Biochemist: The target is a MarR family transcriptional regulator from an unclassified Mesorhizobium. Its site is a helical surface mixing hydrophobic and polar side chains, and the binder is a nanobody.

The target sequence is: MVMPKTTLEMLERHVLLGERHIERQREIVADFRHRGYRTDLAEELLDLFEQMQLLHVAHRDRLLNSTQG

The starting nanobody is: QVQLQESGGGLVQPGSSLRLSCAASGFTFSSYSMHWVRQAPGKGPEWVSSISGDGGETNYATSVKGRFSISRDNPSKTLYLQMNSLRPEDSAVYYCAALYISDDGDPKDYSYYRGQGTQVTVSS

This is the structural model for those sequences.
Amino acid sequence: MVMPKTTLEMLERHVLLGERHIERQREIVADFRHRGYRTDLAEELLDLFEQMQLLHVAHRDRLLNSTQG
Amino acid sequence: QVQLQESGGGLVQPGSSLRLSCAASGFTFSSYSMHWVRQAPGKGPEWVSSISGDGGETNYATSVKGRFSISRDNPSKTLYLQMNSLRPEDSAVYYCAALYISDDGDPKDYSYYRGQGTQVTVSS
Repeated sequence: MVMPKTTLEMLERHVLLGERHIERQREIVADFRHRGYRTDLAEELLDLFEQMQLLHVAHRDRLLNSTQG
Repeated sequence: QVQLQESGGGLVQPGSSLRLSCAASGFTFSSYSMHWVRQAPGKGPEWVSSISGDGGETNYATSVKGRFSISRDNPSKTLYLQMNSLRPEDSAVYYCAALYISDDGDPKDYSYYRGQGTQVTVSS
């Protein structure tokens, strides 16, 4: 019956990891830009990480809403 | 020599099902998260679904959740996307993608590969 806390912990981990992936990828884009490298693939991956992060946040929020009623 | 080869696309009617496959070689398949990304003409890439290296975690874009199912078979190095209840707005080129980010966090240790894509067209 208390499995929602384990599920919530997993979703919160996904949100945290997503934030870390976005932060890291922004640093990579900035480094490439500073060095004069092309940034287009790095920016594409950043955009995909941001799309996935929106889902992670929505998932967590739906679970929080359903457990609080 | 990394290869990602998608197959299974086609022209189908609305409400139909299709199963996409992606054969992978040239990297340690089970170490990579796998993704489906689609792109319709005149639009940017849209992430569709992902699955962790061991297959234990799956995620879906809201637009496909409940209709699409991602899976992988690590022994055969194959990724799948089961697409049910297809709609015209699902029409796109579907790409298989592989992503690895090292645990040590070195920015130069990430790997991202994307295949050539397979066309899915849903039209009456």

How do they meet?

Structural biologist: Every structure and binding verdict here comes from computation, not experiment. Numbering runs sequentially along each chain, without an antibody scheme. The nanobody's framework meets target Glu44, Leu48, Gln51, Met52 and Leu55, while CDR3 reaches target His21, Arg24, Ile28, Leu45 and Phe49.

Biochemist: The first trial is E57D, in CDR2. What happens?

Structural biologist: Binder Glu57 hydrogen-bonds to target His14. Predicted affinity is about unchanged, so the start remains the running best. The shorter aspartate keeps no steady contact, which suggests that this bond contributes little.

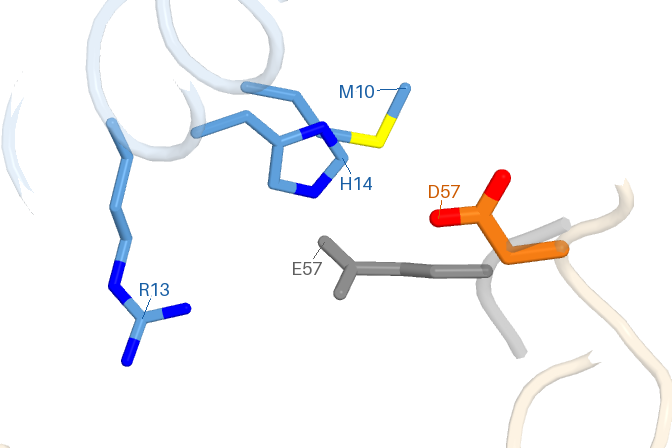
E57D is shown with the old side chain in gray, the new one in orange, and target Met10, Arg13 and His14 in blue. In every panel, a dashed line is a polar contact in that particular model; the discussion ignores those that don't recur across predictions.

Biochemist: What about P107A, in CDR3?

Structural biologist: Binder Pro107 rests against target Ile28. The swap is computed to be roughly neutral and is not kept. Alanine gives up that contact, apparently at little cost.

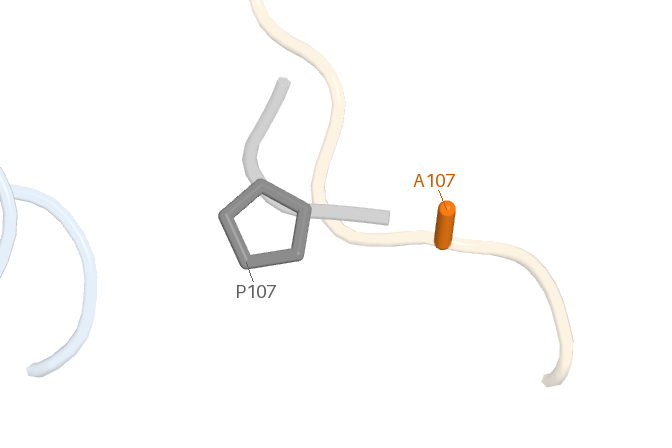
P107A is shown with the old binder laid onto the new pose and no target residue near enough to draw.

Biochemist: And Y112N, further along that loop?

Structural biologist: Binder Tyr112 lies against target Leu45. The variant is predicted to bind worse. It has no reliable placement, so its contacts are unknown, but a small polar amide probably covers leucine less well than a ring does.

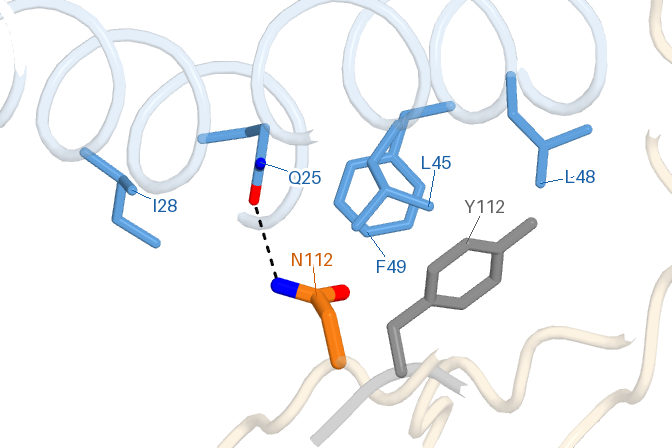
Y112N is shown with target Gln25, Ile28, Leu45, Leu48 and Phe49.

Biochemist: How does Y110S, also in CDR3, fare?

Structural biologist: Binder Tyr110 touches target Ile28. Serine is predicted to impair binding, and the pose becomes uncertain. Removing the ring plausibly leaves too little surface to cover the isoleucine.

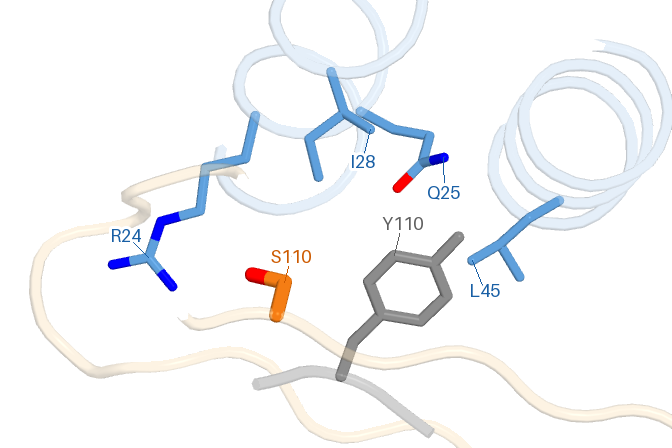
Y110S is shown with target Arg24, Gln25, Ile28 and Leu45.

Biochemist: What does L99I do?

Structural biologist: Binder Leu99, early in CDR3, sits against target Leu45 and Phe49. Predicted affinity increases, and this becomes the running best. Isoleucine touches the same residues, so its partners alone don't explain the gain. Branching closer to the backbone may fit this hydrophobic patch better or steady the loop.

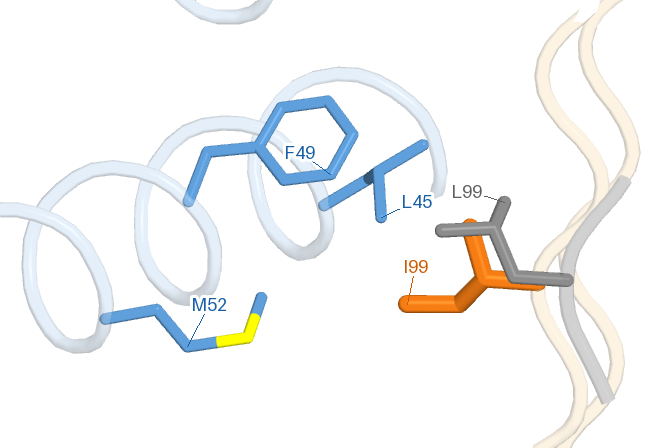
L99I is shown with target Leu45, Phe49 and Met52.

Biochemist: With Ile99 carried forward, what about Y112L?

Structural biologist: In the running best, binder Tyr112 contacts target Leu41, Glu44, Leu45 and Leu48, and hydrogen-bonds to that glutamate. The variant is predicted to bind far worse and cannot be placed with confidence. Hydrophobicity alone seems insufficient, since leucine lacks both the flat ring and the hydroxyl.

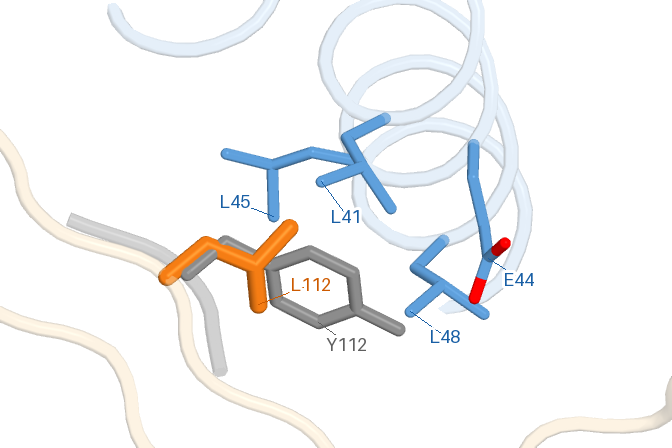
Y112L is laid onto the earlier design's pose, beside target Leu41, Glu44, Leu45 and Leu48.

Biochemist: And H35Q, in CDR1?

Structural biologist: Binder His35 leans on target Met52. The swap is computed to be unfavorable, with no dependable pose. A flexible amide may support methionine less well than the flat imidazole does.

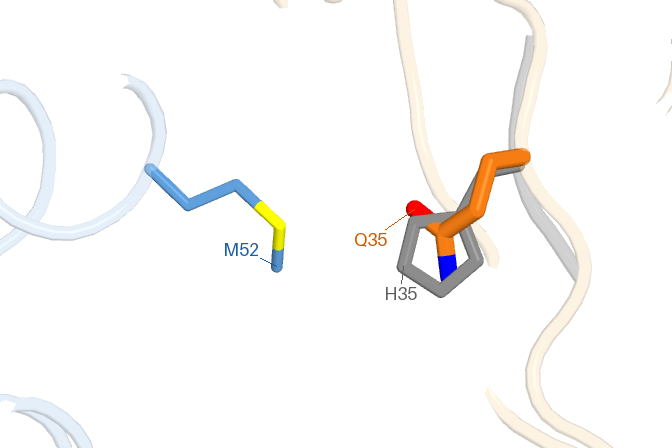
H35Q is shown with target Met52.

Biochemist: What happens with I99M?

Structural biologist: Binder Ile99 contacts target Leu45 and Phe49. Predicted affinity decreases sharply, and the binding geometry is unresolved. Methionine is hydrophobic too, but longer and more flexible than isoleucine or leucine, so a compact, branched shape probably matters here.

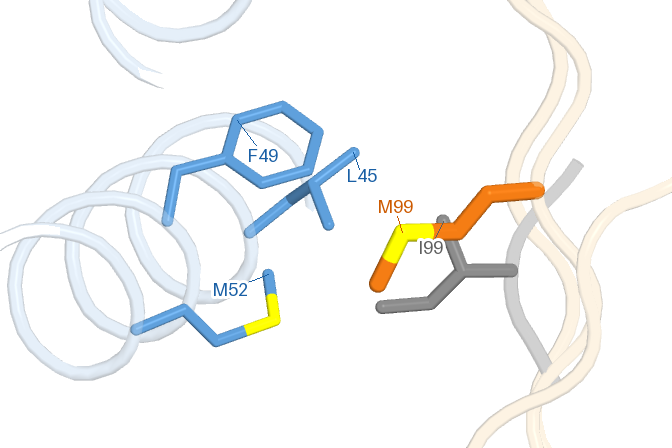
I99M is shown with target Leu45, Phe49 and Met52.

Biochemist: How about Y112F?

Structural biologist: Binder Tyr112 lies along target Leu41, Leu45 and Leu48 while bonding to Glu44. Phenylalanine is predicted to impair binding. Its ring still meets target Leu41, Glu44 and Leu45, but the hydrogen bond and the Leu48 contact disappear. Binder Tyr110 also trades target Phe49 for Leu45. The hydroxyl may both bind the glutamate and position the ring.

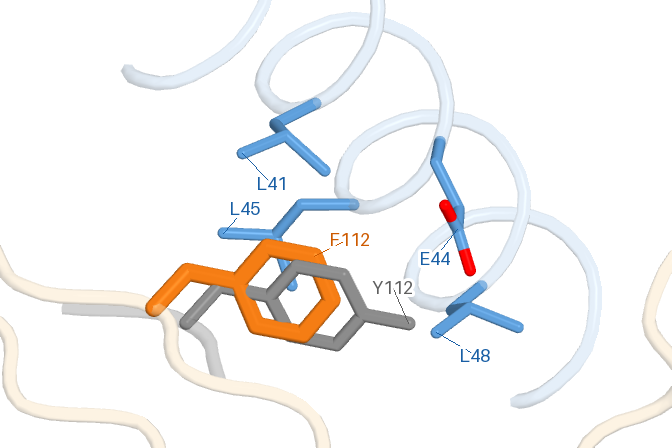
Y112F is shown with target Leu41, Glu44, Leu45 and Leu48.

Biochemist: And Y112H?

Structural biologist: This replaces the same tyrosine, between the target's leucines and Glu44. It is computed to be strongly unfavorable, and no trustworthy pose emerges. Histidine can donate a hydrogen bond, but its smaller, more polar ring probably cannot match tyrosine's reach or coverage.

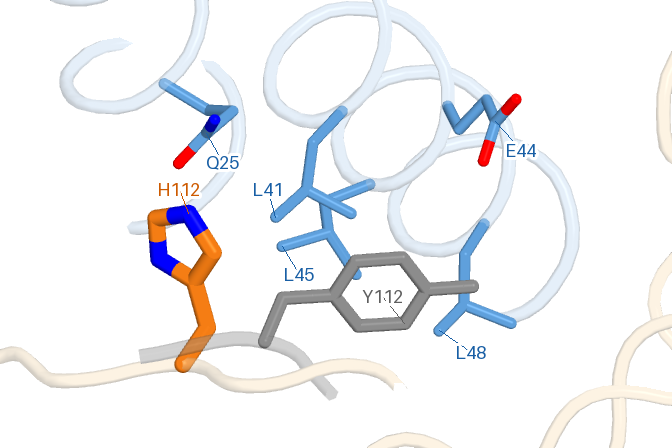
Y112H is shown with target Gln25, Leu41, Glu44, Leu45 and Leu48.

Biochemist: What does Y112R give?

Structural biologist: It puts a positive charge where binder Tyr112 bonds to target Glu44. The variant is predicted to bind far worse, with its placement in doubt. Arginine could in principle pair with glutamate, but its charged tip probably suits the neighboring leucines poorly.

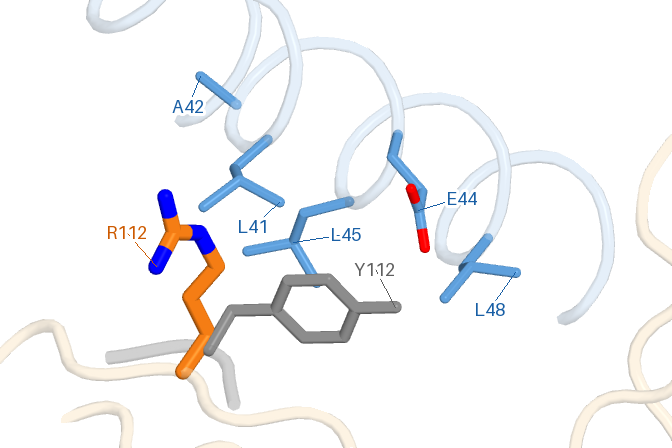
Y112R is laid onto the earlier design's pose, beside target Leu41, Ala42, Glu44, Leu45 and Leu48.

Biochemist: What about D103R, in CDR3?

Structural biologist: Binder Asp103 has no lasting contact with the target. Predicted binding stays about the same, and the swap is not kept. Arginine finds no steady partner either, which likely explains why reversing the charge matters so little.

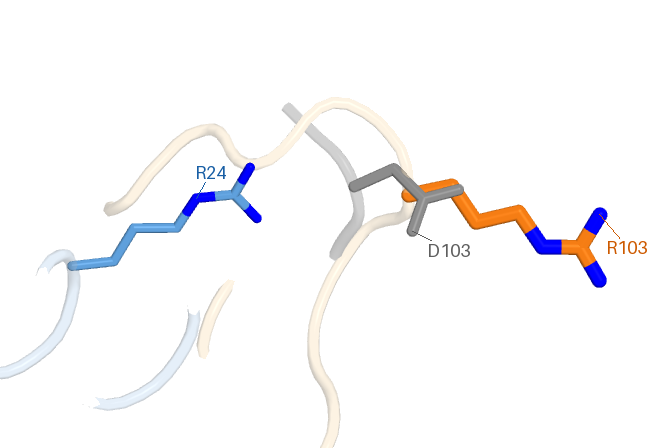
D103R is shown with target Arg24.

Biochemist: And K108P, in the same loop?

Structural biologist: Binder Lys108, near target Arg35 at the start, has no consistent partner in the running best. Proline is predicted to improve binding and is carried forward with Ile99. It nestles against target Arg20 and Arg24, and its backbone hydrogen-bonds to the latter. Elsewhere, binder Asn59 gains contact with target Leu55, and binder Tyr110 with target Leu45. Proline restricts the backbone, which may hold the loop in a shape that fits.

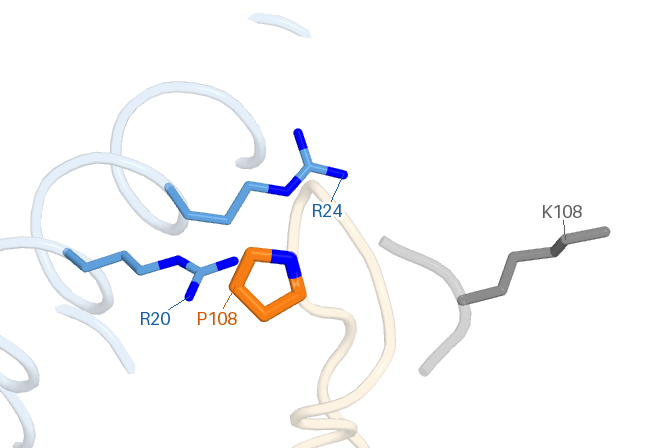
K108P is shown with target Arg20 and Arg24, with the old binder laid onto the new pose.

Biochemist: How does Y112E fare on that design?

Structural biologist: Binder Tyr112 now touches target Glu44, Leu45 and Leu48, keeping its hydrogen bond. Predicted affinity decreases greatly, and the complex has no reliable arrangement. Glutamate probably repels target Glu44 while leaving the leucines poorly covered.

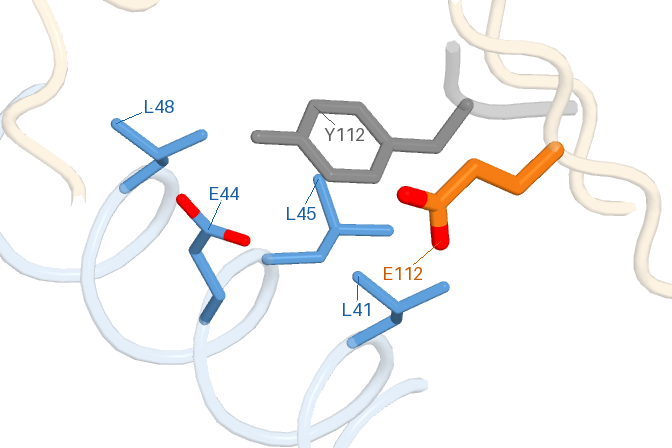
Y112E is shown with target Leu41, Glu44, Leu45 and Leu48.

Biochemist: What happens with P107R?

Structural biologist: Binder Pro107 now rests against target Arg24. The swap is computed to be favorable and joins the running best. The new arginine sits near target Arg24, a like charge that should repel it, so the contacts don't explain the gain.

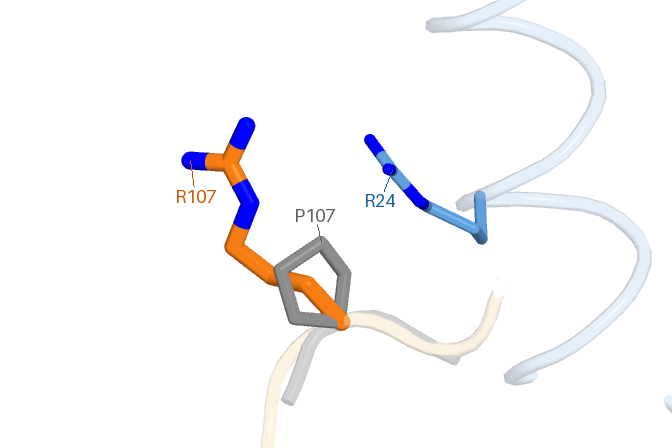
P107R is shown with target Arg24.

Biochemist: And Y112H, with binder Arg107 and Pro108 in place?

Structural biologist: Binder Tyr112 still bonds to target Glu44 and lies against Leu45 and Leu48. Histidine is again predicted to bind far worse, without a credible pose. The altered loop apparently cannot compensate for the smaller ring.

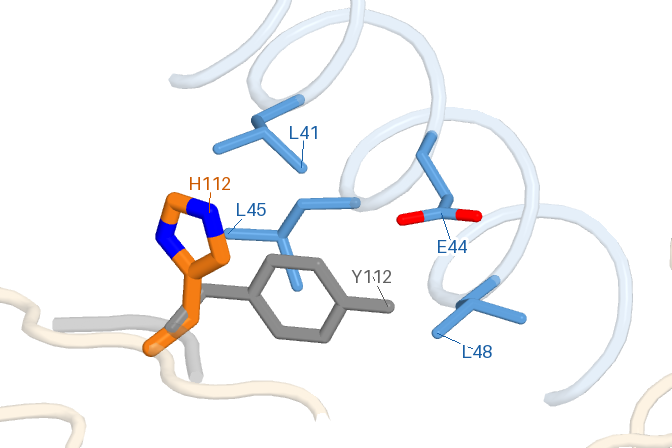
Y112H is laid onto the earlier design's pose, beside target Leu41, Glu44, Leu45 and Leu48.

Biochemist: What about Y112R on this background?

Structural biologist: The tyrosine's target partners are again Glu44, Leu45 and Leu48. Arginine is predicted to impair binding severely, and its contacts cannot be assigned. As before, a flexible charged chain seems a poor substitute for the ring.

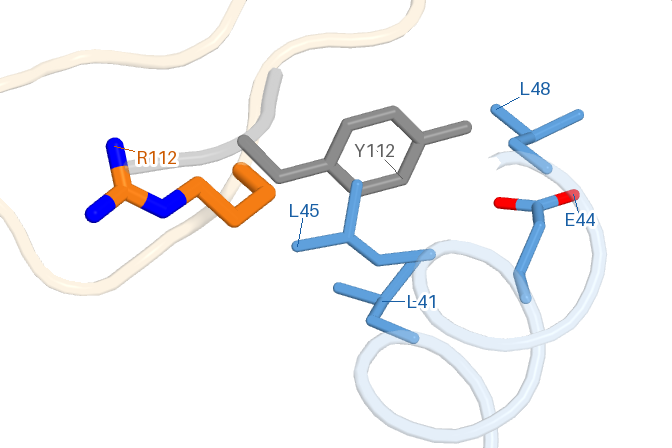
Y112R is laid onto the earlier design's pose, beside target Leu41, Glu44, Leu45 and Leu48.

Biochemist: Which design comes out best overall?

Structural biologist: L99I/P107R/K108P, which is predicted to bind far better than the start and has a confidently modelled interface.

Its sequence is: QVQLQESGGGLVQPGSSLRLSCAASGFTFSSYSMHWVRQAPGKGPEWVSSISGDGGETNYATSVKGRFSISRDNPSKTLYLQMNSLRPEDSAVYYCAAIYISDDGDRPDYSYYRGQGTQVTVSS

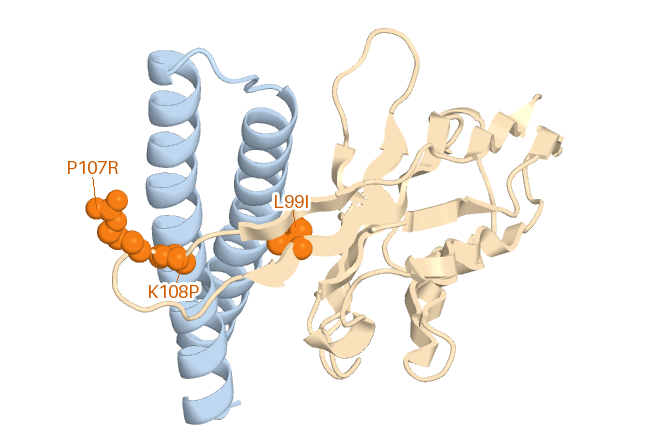
The whole final complex is shown with the target in pale blue, the binder in pale orange and the side chains changed by L99I/P107R/K108P as orange spheres.

Biochemist: So what does this target want from a binder?

Structural biologist: The predictions favor closely fitted hydrophobic side chains around target Leu45, with hydrogen bonds at the edges. Binder position 112 favors tyrosine over every replacement tried, probably because it covers leucines and bonds to target Glu44 at once. Position 99 favors isoleucine over leucine, and strongly over methionine. Binder Tyr110 is preferred to serine, and in the final model it spans target His21, Arg24, Gln25, Ile28, Leu45 and Phe49, hydrogen-bonding to the histidine. Binder His35 is preferred to glutamine beside target Met52.

Near target Arg24, the predictions favor binder Pro108 and, alongside it, Arg107, though the arginine's role is unclear. Binder Asp109 forms a salt bridge to the same target residue. In the framework, Val37 meets target Leu48, Trp47 covers target Met52 and Leu55, the backbones of Pro45 and Trp47 bond to target Gln51, and Arg114 pairs with target Glu44. No trial tests Asp109 or these framework residues.

The swaps at binder positions 57 and 103 make little predicted difference. What the predictions disfavor is giving up the rings at 35 and 110, putting a long flexible chain at 99, or placing anything smaller or charged at 112.